# Engineering a nanobody against an ABC transporter permease

The target is an ABC transporter permease from Candidatus Rokubacteria bacterium.

Target sequence: MTLLRHRTVGFLLAVAVLWGGWEAFIRLTAPGRIDPALARALGGGPVDVAVTLGFTPEEFHIRLFQTYGVVSGVRGTTVLMNRVRDEDVQRIARHYWVQRIAPR

Starting nanobody, numbered sequentially along the chain: QVQLQESGGGLVQAGGSLRLSCAASGGTSGLVMMAWFRQAPGKAREFAAGIEARDGGTDYEDSVKGRFTISRDNAKNTMYLQMNSLKPEDTAVYYCAALVMRRVGGGGRSIVLEYWGKGTQVTVSS

Co-folded model of the target and the binder:
């Protein structure tokens, strides 16, 4: 009978569920730092954002953030950025030391 | 004071692989993130890959994604960068960097200290 082949289907389904669960977990835990107004604007092309760190950024953070978009300035503990892609907003939000991402 | 020592650089043919190591010593309490930056001749230093100290989350520059893998051994305070499918444009000095957060005073203020290694040369010949 096909019992062994049902095990193969079961394994593939389990892998798919684990990957889907991991993807959902990442998406659910990252958006909490994204301002709701910004979240509604995602999907309409690159956005301008203010990223609050809670500390004054220096070369490390400036160079890192240049990978996500154009760094237009720094005000205290906030990095001002232009033309940040939707996917890069999510990459910024996954850093646990990022406090808030808001539209500007 | 945190001190960072890179190793593993060298000359490699295009398509080859290298593994960089960065050993961190000194006071690593409050470590936030470790990363590899690179500086090609005539260019500014740029982010290549990073790893969060708290949850091990990784991030990559688009041009290295899928080819480079960053990892960290927490017990040894050592970060690694596995570089596969190397291209001539990957030729650069690779710098290890670490961010450490400290609370100052008792008022809840924090500062972030950046520590940089001396760099290790990676040369990819065509």
């Amino acid at each position: 009978m096909t019992l062994l082949r049902h095990r193969t289907v079961g394994f593939l389904l389990a892998v798919a569920v684990l990957w889907g669960g991991w993807e959902a977990f990442i998406r659910l835990t990252a958006p909490g730092r994204i301002d709701p107004a910004l979240a509604r604007a995602l999907g309409g092309g690159p956005v301008d954002v203010a990223v609050t760190l809670g500390f004054t950024p220096e070369e490390f953070h400036i160079r890192l953030f240049q990978t996500y978009g154009v760094v237009s300035g720094v005000r205290g503990t906030t990095v001002l950025m232009n033309r940040v892609r939707d996917e890069d907003v999510q990459r910024i939000a996954r850093h646990y030391w990022v406090q808030r991402i808001a539209p500007r | 004071q945190v001190q960072l020592q890179e190793s593993g650089g060298g000359l490699v043919q295009a398509g080859g692989s290298l593994r960089l190591s960065c050993a961190a010593s000194g006071g690593t309490s409050g470590l936030v993130m470790m990363a590899w930056f690179r500086q090609a001749p005539g260019k500014a230093r740029e982010f290549a890959a990073g790893i969060e100290a708290r949850d091990g989350g990784t991030d990559y520059e688009d041009s290295v994604k899928g080819r480079f893998t960053i990892s960290r051994d927490n017990a040894k305070n050592t970060m690694y960068l596995q570089m596969n499918s190397l291209k001539p444009e990957d030729t650069a000095v690779y710098y290890c960097a670490a961010l450490v957060m400290r609370r100052v005073g008792g008022g809840g203020r924090s500062i972030v200290l950046e520590y940089w290694g001396k760099g290790t040369q990676v040369t990819v010949s065509s």

All structures and changes in binding described here are predictions, and none has been measured.

## The ends of CDR3

The first design makes the replacements Leu99→Trp/Glu114→Asn in the binder's CDR3 loop. Neither original residue has a known partner, because the starting nanobody cannot be placed reliably on the target. The pair ranks worse. Its placement is also uncertain, so contacts offer no explanation, and the starting sequence remains the working design.

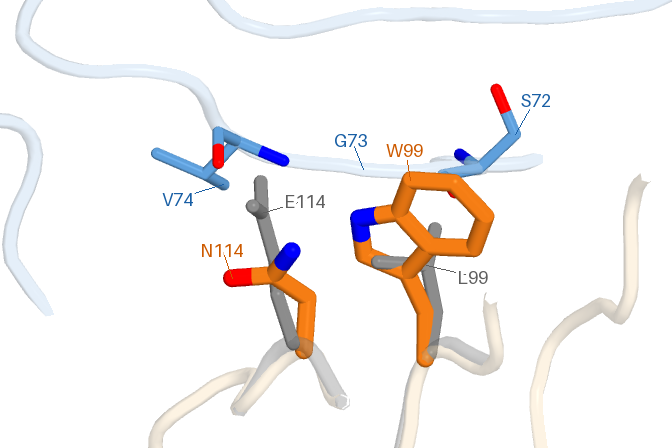
Leu99→Trp/Glu114→Asn is overlaid near target Ser72, Gly73 and Val74, with old side chains gray, new ones orange and target residues blue. These views use one predicted model apiece and draw its polar contacts as dashes; some don't hold up in repeat predictions, and the text doesn't count them.

Leu99→Met/Ser110→Asn also changes two CDR3 residues with no assignable contacts. It ranks far better and becomes the working design. The nanobody now adopts a defined position, with Met99 against target Phe55, Phe60, His61 and Trp97, while Asn110 has no lasting partner. Flexible methionine may fit this aromatic cluster better than branched leucine or bulky tryptophan, although the paired change prevents crediting it alone.

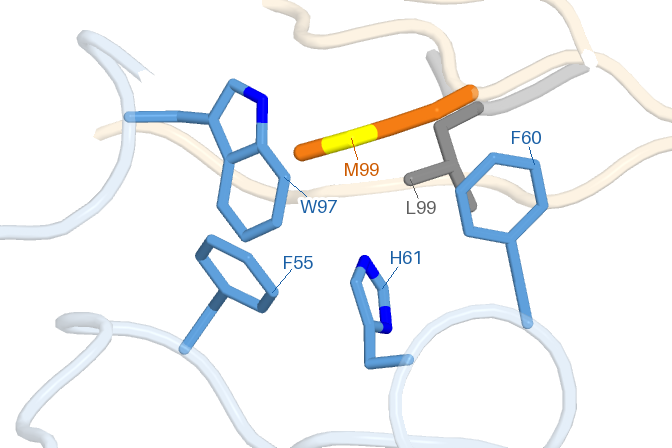
Leu99→Met is shown among target Phe55, Phe60, His61 and Trp97.

## The aromatic surface around target Phe60 and Trp97

In Val32→Ile/Thr58→Ile, the CDR1 valine being replaced rests on target Tyr96 and Trp97, while the CDR2 threonine has no consistent contact. The change is predicted to impair binding. Ile32 keeps both partners and Ile58 finds none, but binder Met33 loses its contact with target Trp97. The extra bulk at position 32 may displace this neighbor.

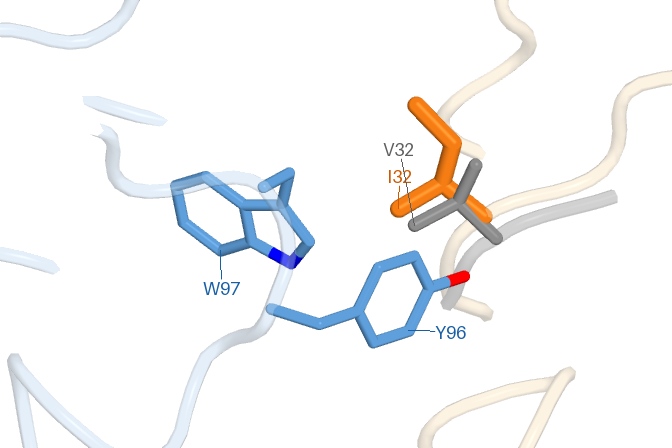
Val32→Ile sits beside target Tyr96 and Trp97.

Thr58→Ile/Ala97→Asn combines the same CDR2 replacement with one at the base of CDR3, where alanine lies against target Phe60. This design ranks far worse. No reliable binding arrangement remains, plausibly because a larger, polar amide is a poor match for the phenyl ring, though Ile58 may contribute.

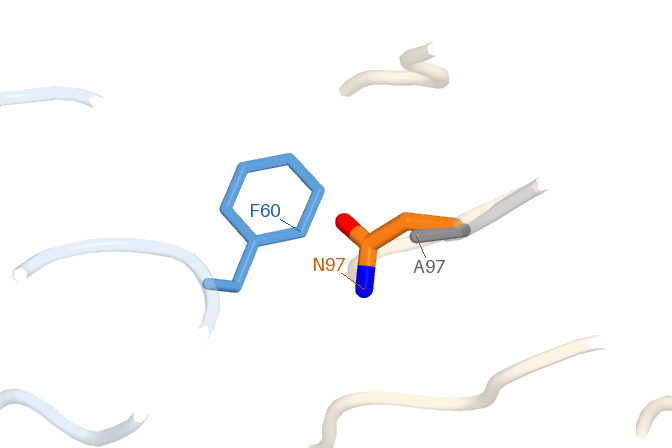
Ala97→Asn is superimposed on the working design beside target Phe60.

Ala35→Asn, in CDR1, replaces another alanine that touches target Phe60. It is expected to hurt binding severely. The nanobody loses its defined position, suggesting that a space suited to a methyl group cannot take an amide.

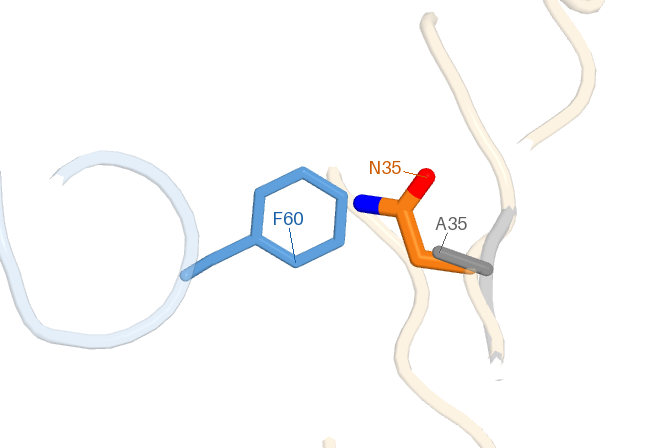
Ala35→Asn is overlaid next to target Phe60.

Ala97→Ser adds only a hydroxyl to the binder side chain facing target Phe60. The result ranks far worse, with no dependable placement. Burying a hydroxyl without a hydrogen-bond partner is costly, which may explain so large an effect from so small a change.

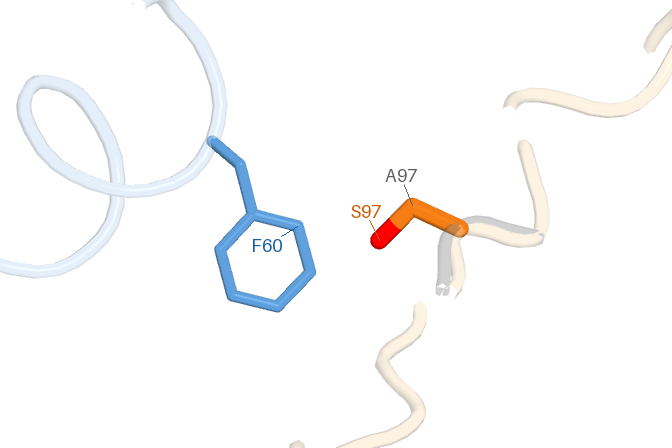
Ala97→Ser is overlaid beside target Phe60.

Ala97→Asp/Ala98→Glu replaces that same alanine and its neighbor, which only grazes target Phe60. Binding is predicted to be greatly impaired, and the complex is again poorly defined. Carboxylates are hard to strip of water, so they probably suit this nonpolar site badly.

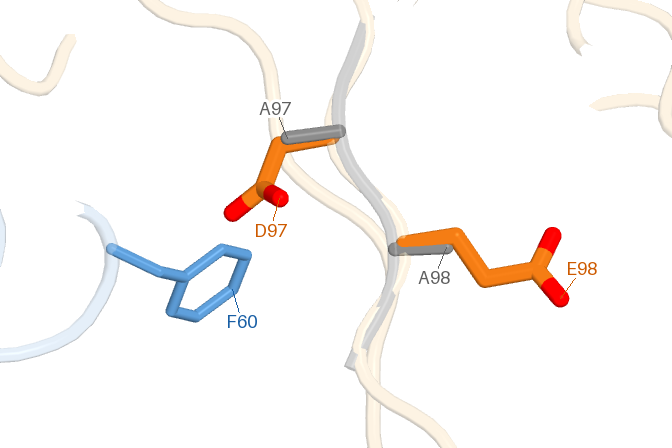
Ala97→Asp/Ala98→Glu is superimposed near target Phe60.

Met33→Pro/Met99→Leu exchanges two binder methionines. Met33, in CDR1, touches target Phe60, Leu64, His95 and Trp97, while Met99 occupies the aromatic cluster. The design ranks far worse and cannot be positioned reliably. Proline removes a long side chain and constrains the backbone, and leucine restores the starting residue, so either could be responsible. The working design still carries only Leu99→Met/Ser110→Asn.

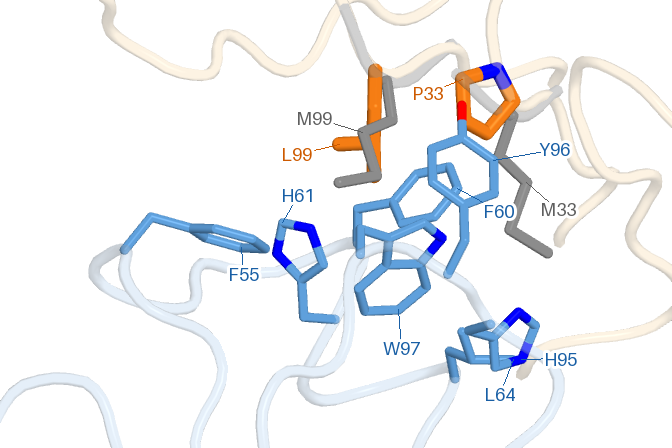
Met33→Pro/Met99→Leu is overlaid among target Phe55, Phe60, His61, Leu64, His95, Tyr96 and Trp97.

## CDR3 and the target loops at Gly54, Glu58 and Thr77

Val104→Gly removes a CDR3 side chain that has no persistent contact with the target. It ranks better and is carried forward. Glycine gains no partner, so the contacts do not explain the result; greater backbone freedom is one possibility.

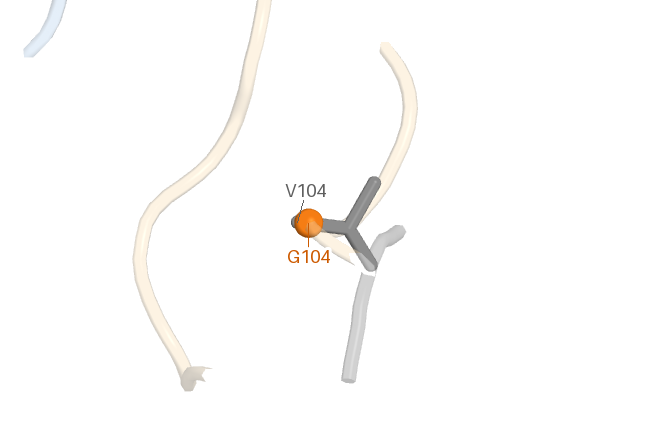
Val104→Gly is shown with no target residue near enough to draw.

Glu114→Ser replaces a binder glutamate that lies against target Glu58 and Phe60 and hydrogen-bonds to the Phe60 backbone. The replacement is predicted to improve binding and joins the working design. Ser114 hydrogen-bonds with target Glu58, partly through the backbone. The likely benefit is that a small, neutral donor now stands where two negative charges were close together.

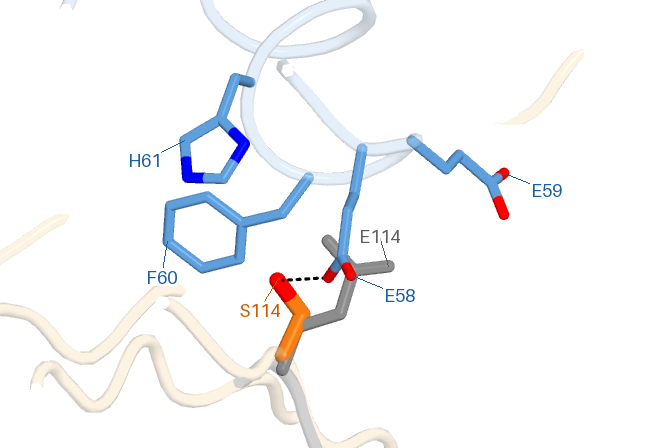
Glu114→Ser appears with target Glu58, Glu59, Phe60 and His61.

Arg109→Leu/Leu113→Lys alters a CDR3 arginine with no stable partner and a leucine that just brushes target Glu58. Together they are expected to help, and both are kept. Leu109 rests on target Thr77, while Lys113 still only brushes Glu58. Elsewhere, binder Asn110 gains a backbone-to-backbone hydrogen bond with target Gly54, and binder Met101 loses contact with target Phe55. The loop may be better seated, but the contributions of the two replacements cannot be separated.

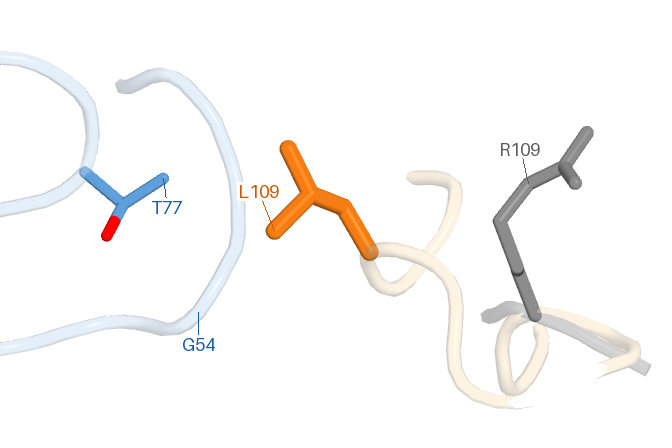
Arg109→Leu is overlaid near target Gly54 and Thr77.

## The aromatic cluster and its rim

Met99→Ala shortens the binder side chain that touches target Phe55, Phe60, His61 and Trp97. It ranks far worse. Alanine reaches only Phe60, and the bond between binder Asn110 and target Gly54 disappears. This single replacement supports the inference that methionine fills the cluster and helps hold the rest of CDR3 in place.

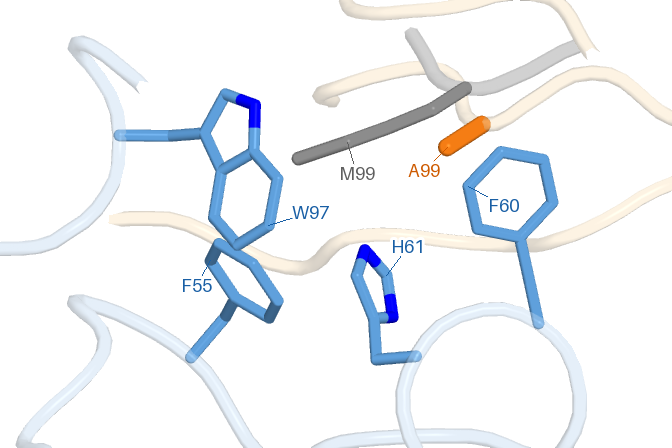
Met99→Ala is shown among target Phe55, Phe60, His61 and Trp97.

Asn110→Gly/Ser114→Asp changes the binder residues that hydrogen-bond to target Gly54 and Glu58, respectively. The pair is expected to hurt. Gly110 merely skims target Gly54 and Phe55. Asp114 touches target Glu58 and Phe60 and bonds to the backbones of Glu59 and Phe60, but it brings a negative charge back beside Glu58. Repulsion would agree with the earlier glutamate result, although the lost bond at position 110 may also matter.

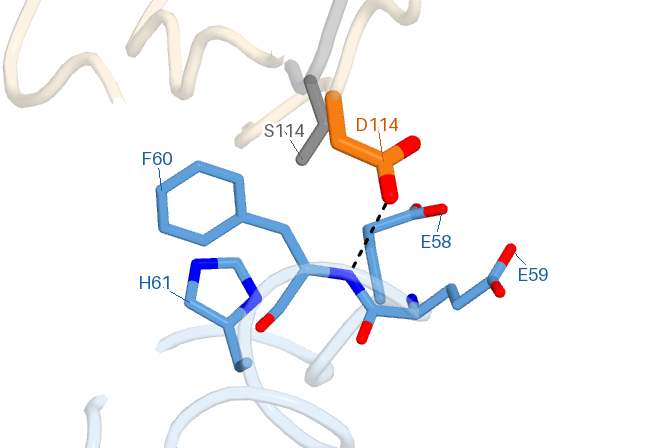
Ser114→Asp appears with target Glu58, Glu59, Phe60 and His61.

Leu109→Thr puts a smaller, polar residue where the binder meets target Thr77. The ranking is about the same, and leucine stays. Threonine gives up Thr77 and makes only glancing contact with target Gly54, which suggests that packing against Thr77 contributes little.

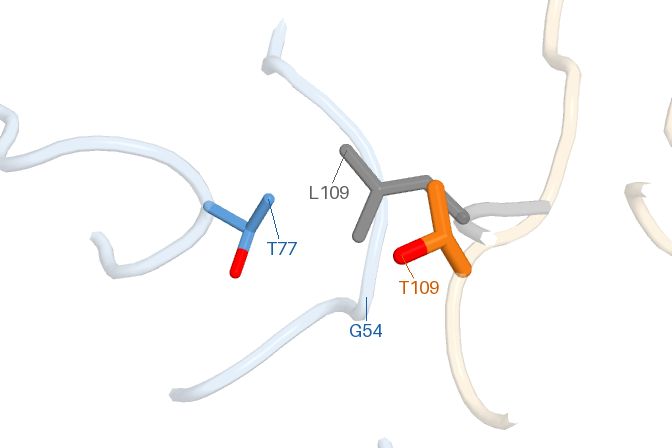
Leu109→Thr lies near target Gly54 and Thr77.

Ala35→Leu enlarges the CDR1 side chain touching target Phe60 while keeping it nonpolar. It is predicted to impair binding sharply. Leu35 reaches target Phe60 and Leu64, and binder Met101 and Ser114 pick up contacts with target Phe55 and Phe60, respectively. However, binder Met33 loses Phe60 and Leu64, and the salt bridge from binder Arg45 to target Glu59 breaks. Leucine appears to make its contacts by displacing more useful ones.

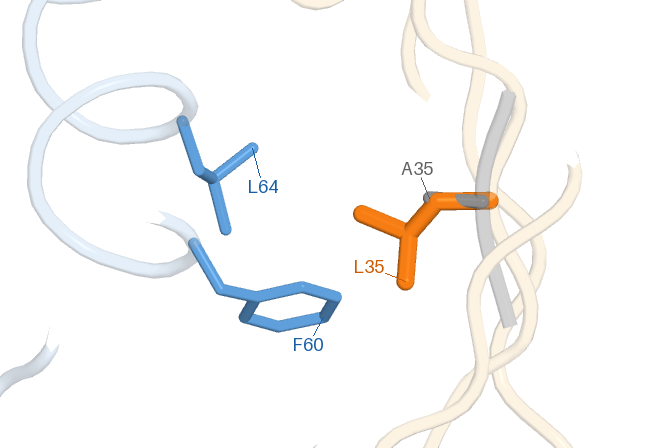
Ala35→Leu is shown with target Phe60 and Leu64.

Leu109→Ile moves the branch point of the binder side chain resting on target Thr77. Predicted binding is essentially unchanged, so the working design keeps leucine. Isoleucine only grazes target Gly54 and Thr77, again pointing to a tolerant position.

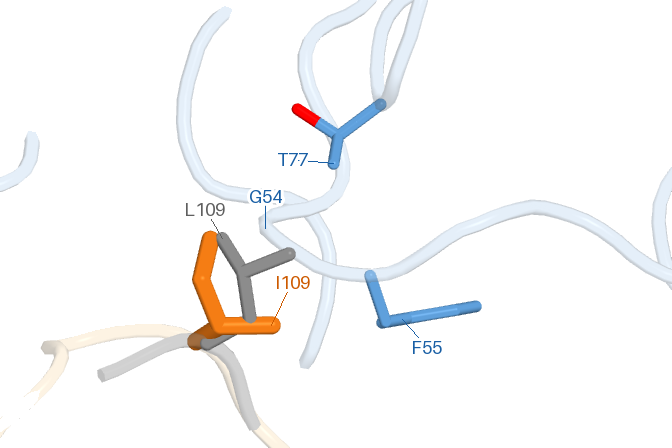
Leu109→Ile lies near target Gly54, Phe55 and Thr77.

Ala35→Thr/Ser114→Thr replaces the alanine against target Phe60 and the serine bonded to target Glu58. This design ranks far worse and has no well-defined position on the target. Crowding at position 35 would fit the asparagine and leucine results, but an effect of Thr114 cannot be excluded.

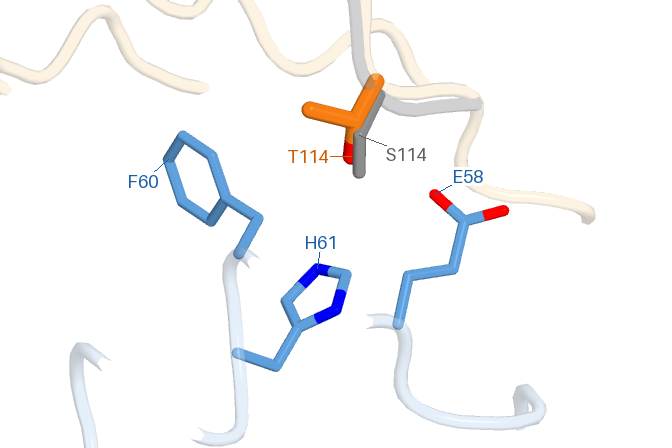
Ser114→Thr is overlaid beside target Glu58, Phe60 and His61.

## The interface as a whole

The best design carries Leu99→Met/Val104→Gly/Arg109→Leu/Ser110→Asn/Leu113→Lys/Glu114→Ser. It ranks far better than the starting nanobody, and its interface is predicted with confidence.

Final sequence: QVQLQESGGGLVQAGGSLRLSCAASGGTSGLVMMAWFRQAPGKAREFAAGIEARDGGTDYEDSVKGRFTISRDNAKNTMYLQMNSLKPEDTAVYYCAAMVMRRGGGGGLNIVKSYWGKGTQVTVSS

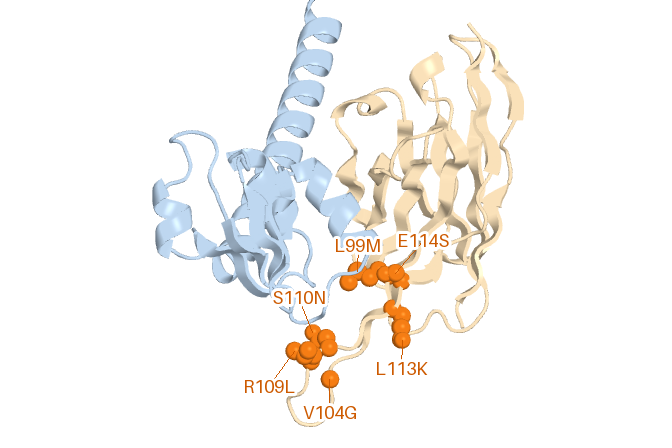
The whole complex shows the target in pale blue and the binder in pale orange, with side chains that differ from the start as orange spheres.

The predictions favor a close, nonpolar fit around target Phe60 and Trp97. Long, flexible methionines at binder positions 33 and 99 span this surface, with the clearest evidence for Met99, while positions 35 and 97 favor alanine. Binder Val32, Met101 and Val112 and the framework aromatics Phe37, Phe47 and Trp116 extend the packing.

Around this core, a small, neutral hydrogen-bond donor is favored at binder position 114, facing target Glu58. The modelled complex also pairs the backbones of binder Asn110 and target Gly54, and forms salt bridges from binder Arg45, Asp59 and Asp62 to target Glu59, Arg91 and Arg85, respectively, though those three binder positions are untested. Glycine is preferred to valine at binder position 104, and position 109 accepts leucine, isoleucine or threonine about equally.

The predictions argue against larger or polar residues at binder positions 35 and 97, against shortening Met99, and probably against a negative charge at 114. They also disfavor added bulk that gains contacts at the expense of the existing fit around target Phe60.